The target is an Apple domain-containing protein from Daphnia, possibly just one domain of it.

Target sequence: MLRKLIPSTLVTSQLQRMTIYPFFIFLFLLTSVFARSWKIGDNGLVRWDNNCHFLGYVMTQRDVLSEDCGKTCISMPFCTHFTHAGRTCYLKRNTDGWRERDEDNNTCGFIPGRSLQPLRK

Starting binder sequence: QEELQAIQEQQRKDREFGREMMRAMREAKRAGAAKTAAGQAAFRAKVERYLLKVYGRPFAPDDEDFLAYALRQI

Computed backbone of the complex, before any changes:
């Protein structure tokens, strides 16, 4: 009578694979959290995201819908970036970079080629 | 294809305008242009010229907001 033994090493190997895969997935997710993934808008001219606020440098403001903030900035060649909060598009100018933070209910965006991207750190 | 070319042309114009405006603001700051009516008028005229040259459009009411902001910065 040949007994098929399932060796303990197969069970241990399965556990190691399960442990290793979640660990690598967690490490991969950690590196992704450090970089905002910008959405493309306004026919490719704008980079934008939700839950986002750009600090300072308000040149002027317009009461427009969030979806119209980017094209409003485009129409003003001096506008480099924007934040939409409440009912208001805050149109901004700084060519030397700027700070960003997470902010529920806000959107923010910028126009590549008019200025530097948000200031890191 | 035509849409991609239009995007690239807009981005080229934006880069050209950005470079010209950075130079103009730096020069105006060094000259103290914000301190005098003549300096402010000269800076405005340069902005008008760049808008026409790069974008083919006149100075518009919305550009007054930028002009005021730029003069506070220089």

All structures and binding changes described here are computational predictions, unconfirmed by measurement.

The first variant carries M21L, L51R, R57W and Y69E, and ranks far lower than the starting design. The model cannot place it reliably. In the starting binder, Met21 rests on target Phe78, Leu51 and Arg57 lie against target Pro77, and Tyr69 covers target Val58 and Met59 while hydrogen-bonding to the backbone of Arg93. Putting charges against these nonpolar groups may be costly, but the swaps cannot be judged separately.

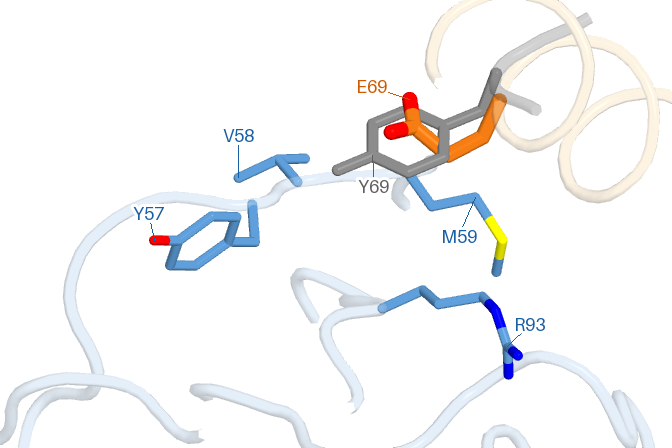
Y69E laid onto the starting pose near target Val58, Met59 and Arg93, with the old side chain gray, the new one orange and target residues blue. Here and below, any dashes link polar atoms that lie close in one sampled model; the text counts only contacts that most of the models share.

Pairing D62L with F66L, both in the binder's third helix, is predicted to be strongly beneficial. Binder Asp62 forms a salt bridge with target Arg62 and touches Met76; leucine gives up that bridge but nestles among target Arg62, Met76 and Leu91. Binder Phe66 spans target Met59, Phe78 and Arg93, whereas Leu66 settles on Met76 and Phe78. The likely lesson is that this patch rewards nonpolar packing over an extra charge pair, especially as binder Asp65 still pairs with target Arg62. Both leucines are carried forward in the new incumbent, the best design so far.

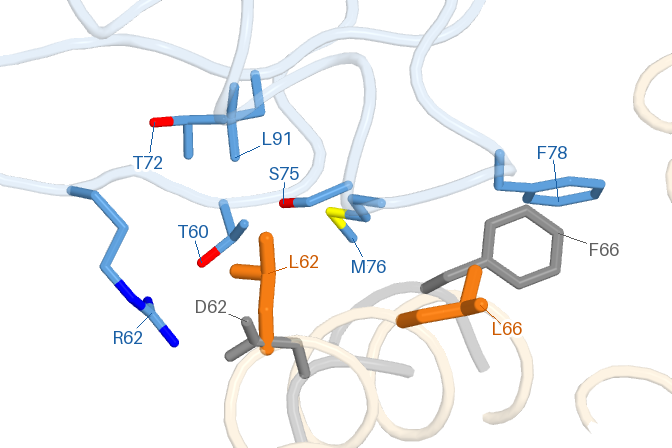
D62L and F66L beside target Arg62, Met76, Phe78 and Leu91.

With D14E, R57S, L62H and R72A, the binder is far less likely to bind, by the model, and has no dependable pose. In the incumbent, Asp14 forms a salt bridge with target Arg114, while Arg57 and Arg72 hydrogen-bond to the target backbone at Ser75 and Met59, respectively. Serine and alanine probably cannot reach that far, and histidine brings polarity to Leu62's nonpolar seat.

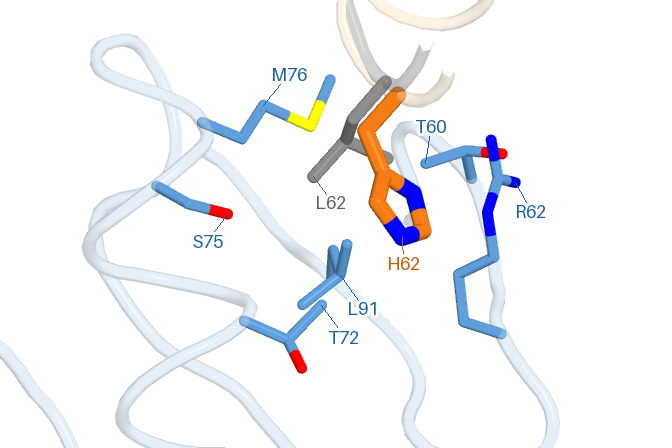
L62H laid onto the incumbent's pose, near target Arg62, Met76 and Leu91.

The first-helix swaps I7V and Q11R are together predicted to be neutral. Valine keeps isoleucine's contacts with target Gly44 and Leu45. Binder Gln11 has no steady partner, whereas arginine lies against target Pro112 and hydrogen-bonds to its backbone. It also approaches the positive target Arg47, so repulsion may offset the gain. Neither swap is kept.

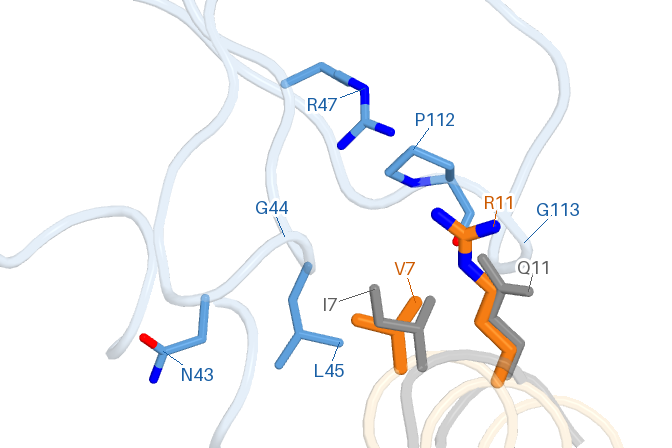
I7V and Q11R beside target Gly44, Leu45, Arg47 and Pro112.

A variant combining R15M, M22A, D65E and Y69H is far inferior by the score, and its placement is uncertain. The incumbent's Arg15 only grazes target Gly113, but Met22 leans on target Phe78, and Tyr69 now covers Met59, Phe78 and Arg93. Smaller side chains may leave that surface exposed. Glutamate keeps the charge of binder Asp65, yet its extra length could disturb the bonds to target Thr60 and Arg62.

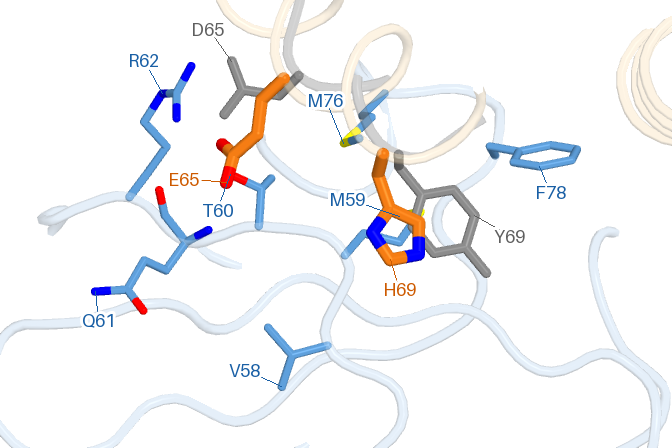
Y69H and D65E laid onto the incumbent's pose, near target Met59, Thr60, Arg62 and Phe78.

Next come E3R, Q11R, G18E and A70M, and this variant is predicted to bind better. Binder Gly18 scarcely reaches the target, but glutamate packs against target Phe78 and forms a salt bridge with Arg93. Met70 also reaches Phe78, where alanine had no steady contact. Arg11 repeats its interactions with target Pro112, still close to Arg47, and Arg3 merely brushes target Asn43. Fuller enclosure of Phe78 and the new charge pair plausibly explain the gain, though no swap is isolated. All four enter the incumbent.

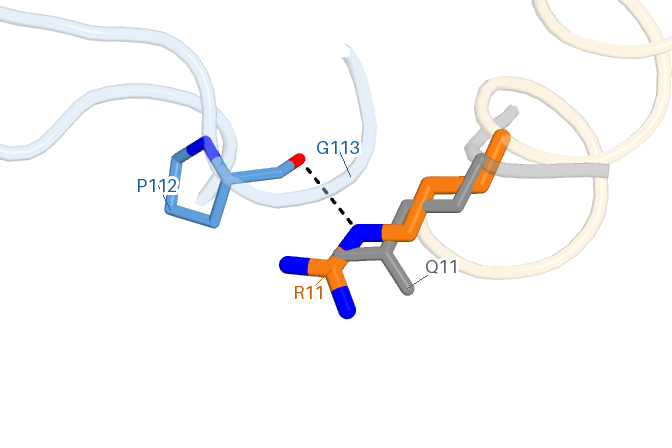
Q11R beside target Pro112 and Gly113.

The set I7W, R11I, D14K and Y69V ranks far lower, with no trustworthy pose. Lysine puts a positive charge where binder Asp14 pairs with target Arg114, and isoleucine cannot make Arg11's side-chain hydrogen bond to target Pro112. Tryptophan may crowd target Gly44 and Leu45, while valine offers much less surface than Tyr69. Any of these could contribute.

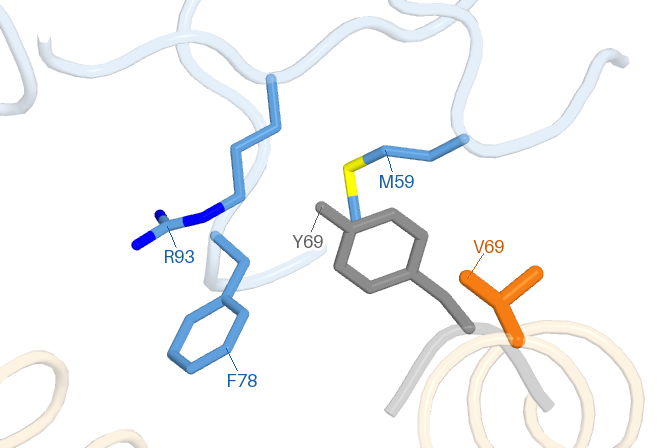
Y69V laid onto the incumbent's pose, near target Met59, Phe78 and Arg93.

Together, I7V, P61N, D65K and L66P are predicted to be strongly deleterious. The binder shifts, and its Glu18, Met22 and Met25 come off target Phe78. Lys65 still touches target Thr60 but loses aspartate's hydrogen bond there and its salt bridge with Arg62. Pro66 keeps target Phe78 and exchanges Met76 and Pro77 for Met59, while Val7 and Asn61 make little or no contact. Charge reversal and a proline within a helix are the likeliest causes.

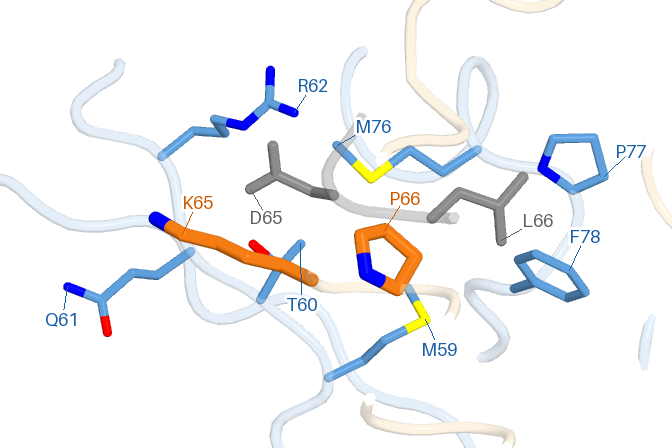
L66P and D65K near target Thr60, Arg62, Met76 and Phe78.

Introducing D14W and L51M gives a variant that is predicted to bind far worse and cannot be docked with confidence. Leu51, in the binder's second helix, only skims target Pro77, and methionine is a mild substitute. Suspicion therefore falls on Trp14, which replaces the charged partner of target Arg114 with a bulky neutral ring.

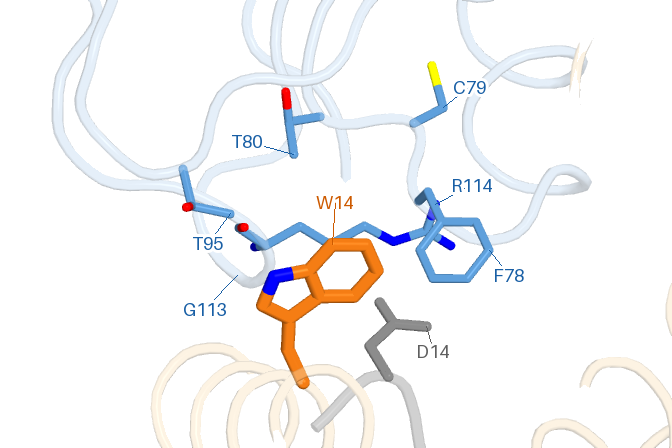
D14W near target Thr95, Gly113 and Arg114.

The variant with M22F, M25F, L51N and Y55F is far less likely to bind, by the model, which finds no settled arrangement. Binder Met22 and Met25 both lie against target Phe78, and rigid rings may fit there less readily than flexible methionines. Near target Pro77, Asn51 adds polarity and Phe55 lacks tyrosine's hydroxyl. The individual effects remain unresolved.

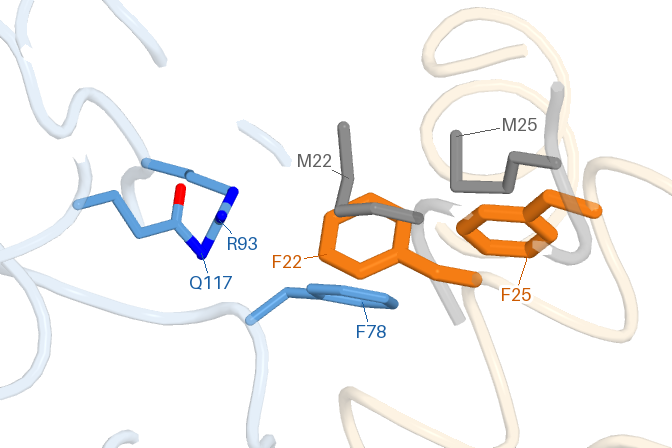
M22F and M25F near target Phe78 and Arg93.

Combining D14Y, L51V, L62K and M70Q also ranks far below the incumbent, without a reliable pose. Target Arg114 again loses its acidic partner, and binder position 51 shrinks beside target Pro77. Lys62 would bring a positive charge up to target Arg62, and Gln70 would offer Phe78 a polar amide in place of methionine. Poorly matched chemistry at several sites probably adds up.

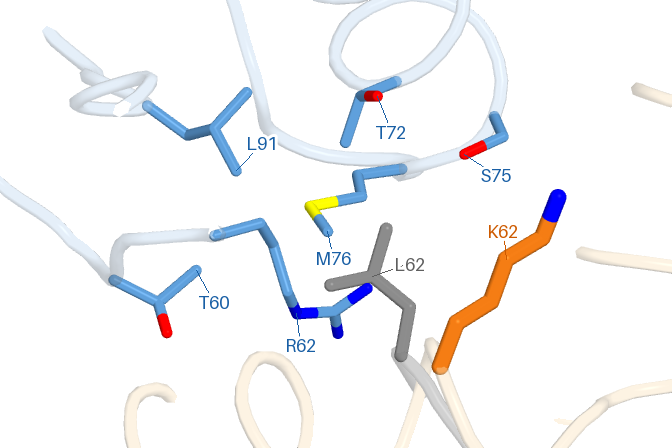
L62K near target Arg62, Met76 and Leu91.

R3E, F17I, E18F and L62I make a variant far inferior by the score, again with an undetermined pose. Binder position 3 has little contact to lose. However, Ile17 removes a ring lying across target Pro77 and Phe78, and Phe18 cannot form a salt bridge with target Arg93. Ile62 stays nonpolar but branches nearer the backbone, which may alter its fit; whether that matters is unknown.

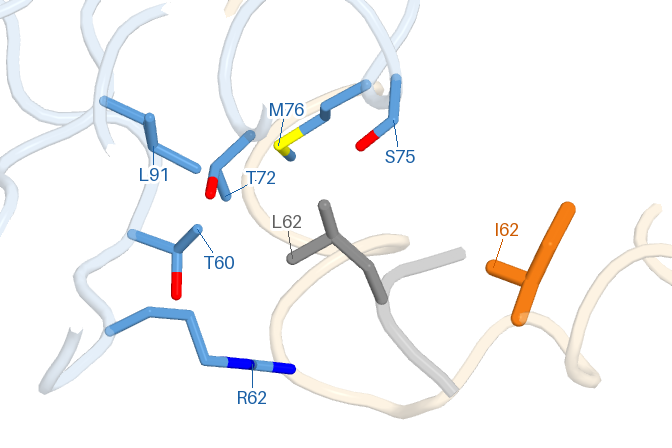
L62I laid onto the incumbent's pose, near target Arg62, Met76 and Leu91.

The pair E18Q and R57Y is predicted to bind worse. Binder Gln18 still packs against target Phe78, but the salt bridge with Arg93 becomes a hydrogen bond. In the binder's loop, Tyr57 loses arginine's bond to the backbone of target Ser75 and only grazes Ser75 and Pro77. Binder Leu62 also slips off target Leu91. Since glutamine nearly matches glutamate in shape, charge may matter at position 18, although the loop swap could share the blame.

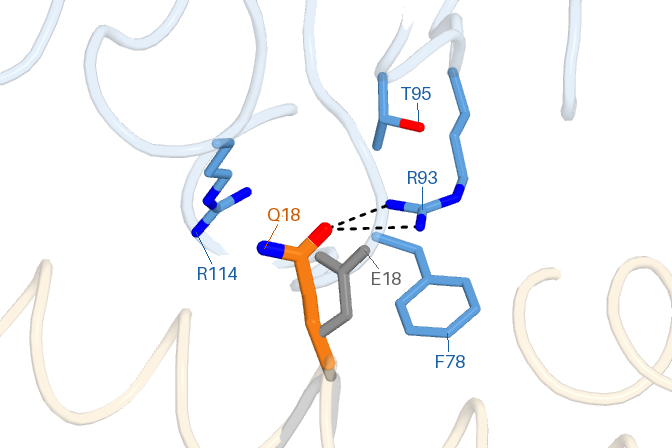
E18Q beside target Phe78 and Arg93.

With I7K and E18V, the design ranks lower. Binder Val18 contacts target Pro77 and Phe78 but leaves Arg93 without its salt bridge. Lys7 keeps target Leu45 and loses Gly44. Nearby, binder Gln10 leaves Leu45, and Asp14 no longer packs against target Arg114. The added nonpolar contact seems insufficient to repay these losses.

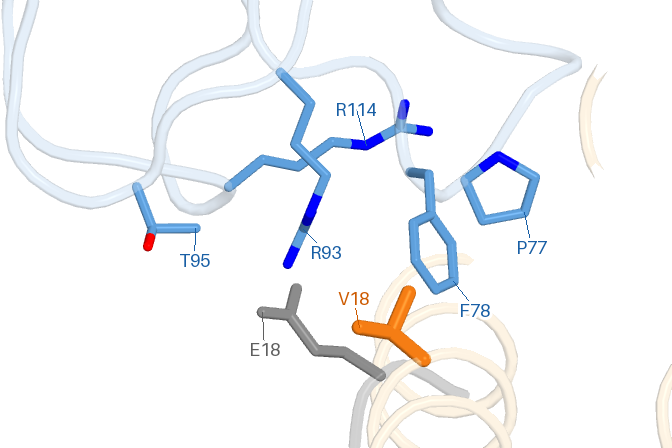
E18V beside target Pro77, Phe78 and Arg93.

The swaps R3E, M21V, D65G and R72V are jointly predicted to be highly deleterious. Binder Glu3 picks up target Asn43 and Gly44, and Val21 still touches Phe78. The clear losses lie in the third helix: Gly65 gives up the hydrogen bond to target Thr60 and the salt bridge with Arg62, and Val72 loses the bond to the backbone of target Met59. These polar links probably help anchor the helix, which glycine may also destabilize.

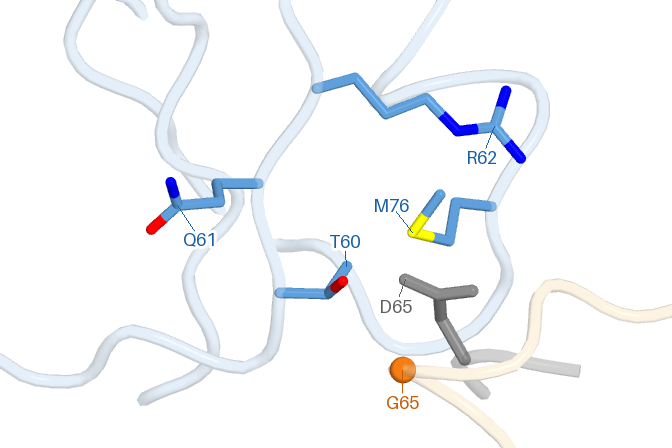
D65G near target Thr60 and Arg62.

A variant bearing Q10F and R57T is predicted to bind far worse. Binder Phe10 keeps glutamine's contact with target Leu45 and adds Ile74, but Thr57 no longer bonds to target Ser75. Binder Leu62 loses its seat among target Arg62, Met76 and Leu91, although binder Asp63 gains a salt bridge with that arginine. Leu62 also lost contact in the R57Y variant, suggesting that Arg57 helps position it.

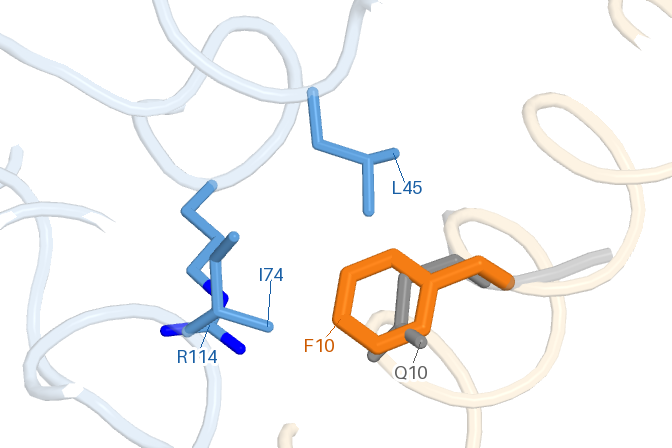
Q10F beside target Leu45 and Ile74.

E18R with Y69T ranks far lower. Binder Arg18 still touches target Phe78, but its charge now matches that of Arg93, and the salt bridge is gone. Thr69 retains only target Met59 from tyrosine's broad footprint. Binder Phe17, Met22 and Met25 also lose Phe78, so the packing around that ring appears to depend on residues from both helices.

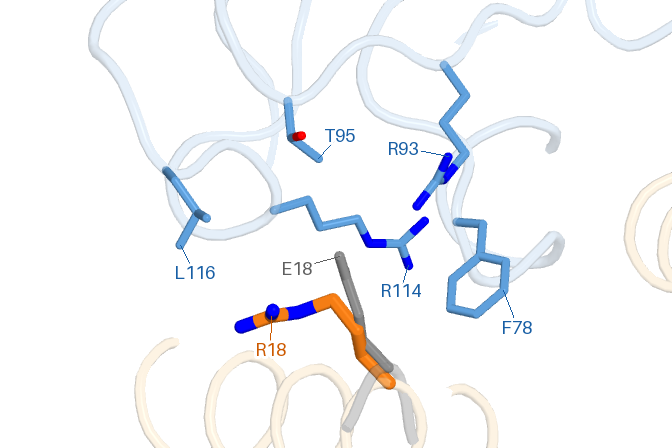
E18R near target Phe78, Arg93 and Arg114.

When E18L accompanies R57T, the binder is far less likely to bind, by the model, and no convincing pose emerges. Leucine cannot pair with target Arg93, and threonine is probably too short to reach target Ser75. Both losses echo earlier variants, but their shares cannot be separated.

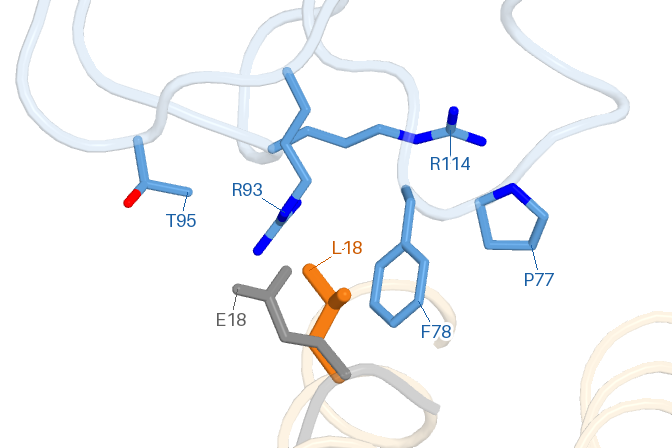
E18L near target Pro77, Phe78 and Arg93.

The combination of M21W and P61E is far inferior by the score. Binder Trp21 still contacts target Phe78, and Glu61, like proline, only brushes target Arg62. Yet the binder shifts, and its Glu18 and Met22 lose their packing on Phe78. The large ring may wedge its neighbors away, though replacing proline could also reshape the start of the third helix.

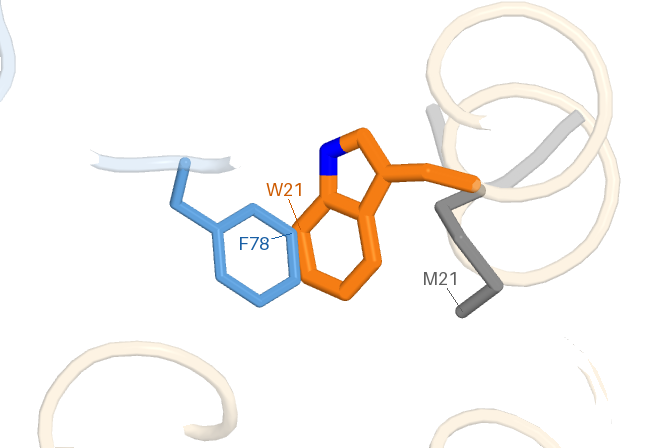
M21W beside target Phe78.

The best design overall carries D62L and F66L plus E3R, Q11R, G18E and A70M. It ranks far higher than the start, and its interface is predicted with confidence.

Final binder sequence: QERLQAIQEQRRKDREFEREMMRAMREAKRAGAAKTAAGQAAFRAKVERYLLKVYGRPFAPLDEDLLAYMLRQI

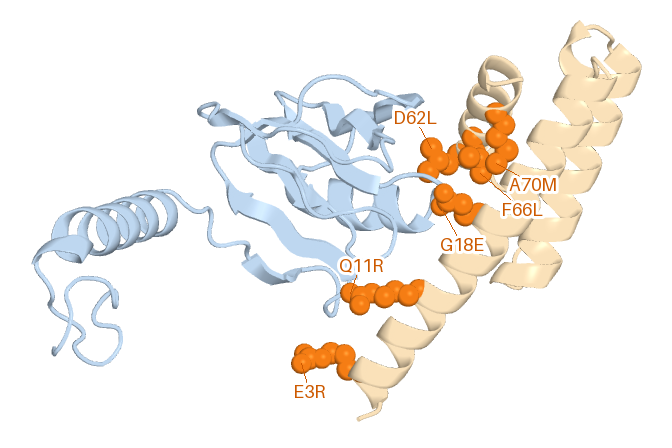
The final complex, with the target pale blue, the binder pale orange and side chains that differ from the start as orange spheres.

The predictions favor a binder that wraps target Phe78 and neighboring Pro77 in closely fitted, mostly nonpolar side chains. Binder Phe17 and Tyr69 supply rings, Met21, Met22, Met25 and Met70 supply flexible packing, and Leu66 and Tyr55 complete the cover. Leucine suits position 62, against target Arg62, Met76 and Leu91, while Ile7 and Gln10 rest on target Leu45.

Around this core, the model prefers acids facing the target's arginines: Asp14 for Arg114, Glu18 for Arg93 and Asp65 for Arg62. Long hydrogen-bond donors, binder Arg57 and Arg72, reach the target backbone at Ser75 and Met59. Arg11 does likewise at Pro112, though its benefit is less clear.

The predictions argue against neutralizing or reversing those acids, shortening Arg57 or Arg72, shrinking Tyr69, forcing larger rings against target Phe78, or putting proline or glycine inside the third helix. Because the swaps always come in groups, these preferences are inferences from recurring patterns.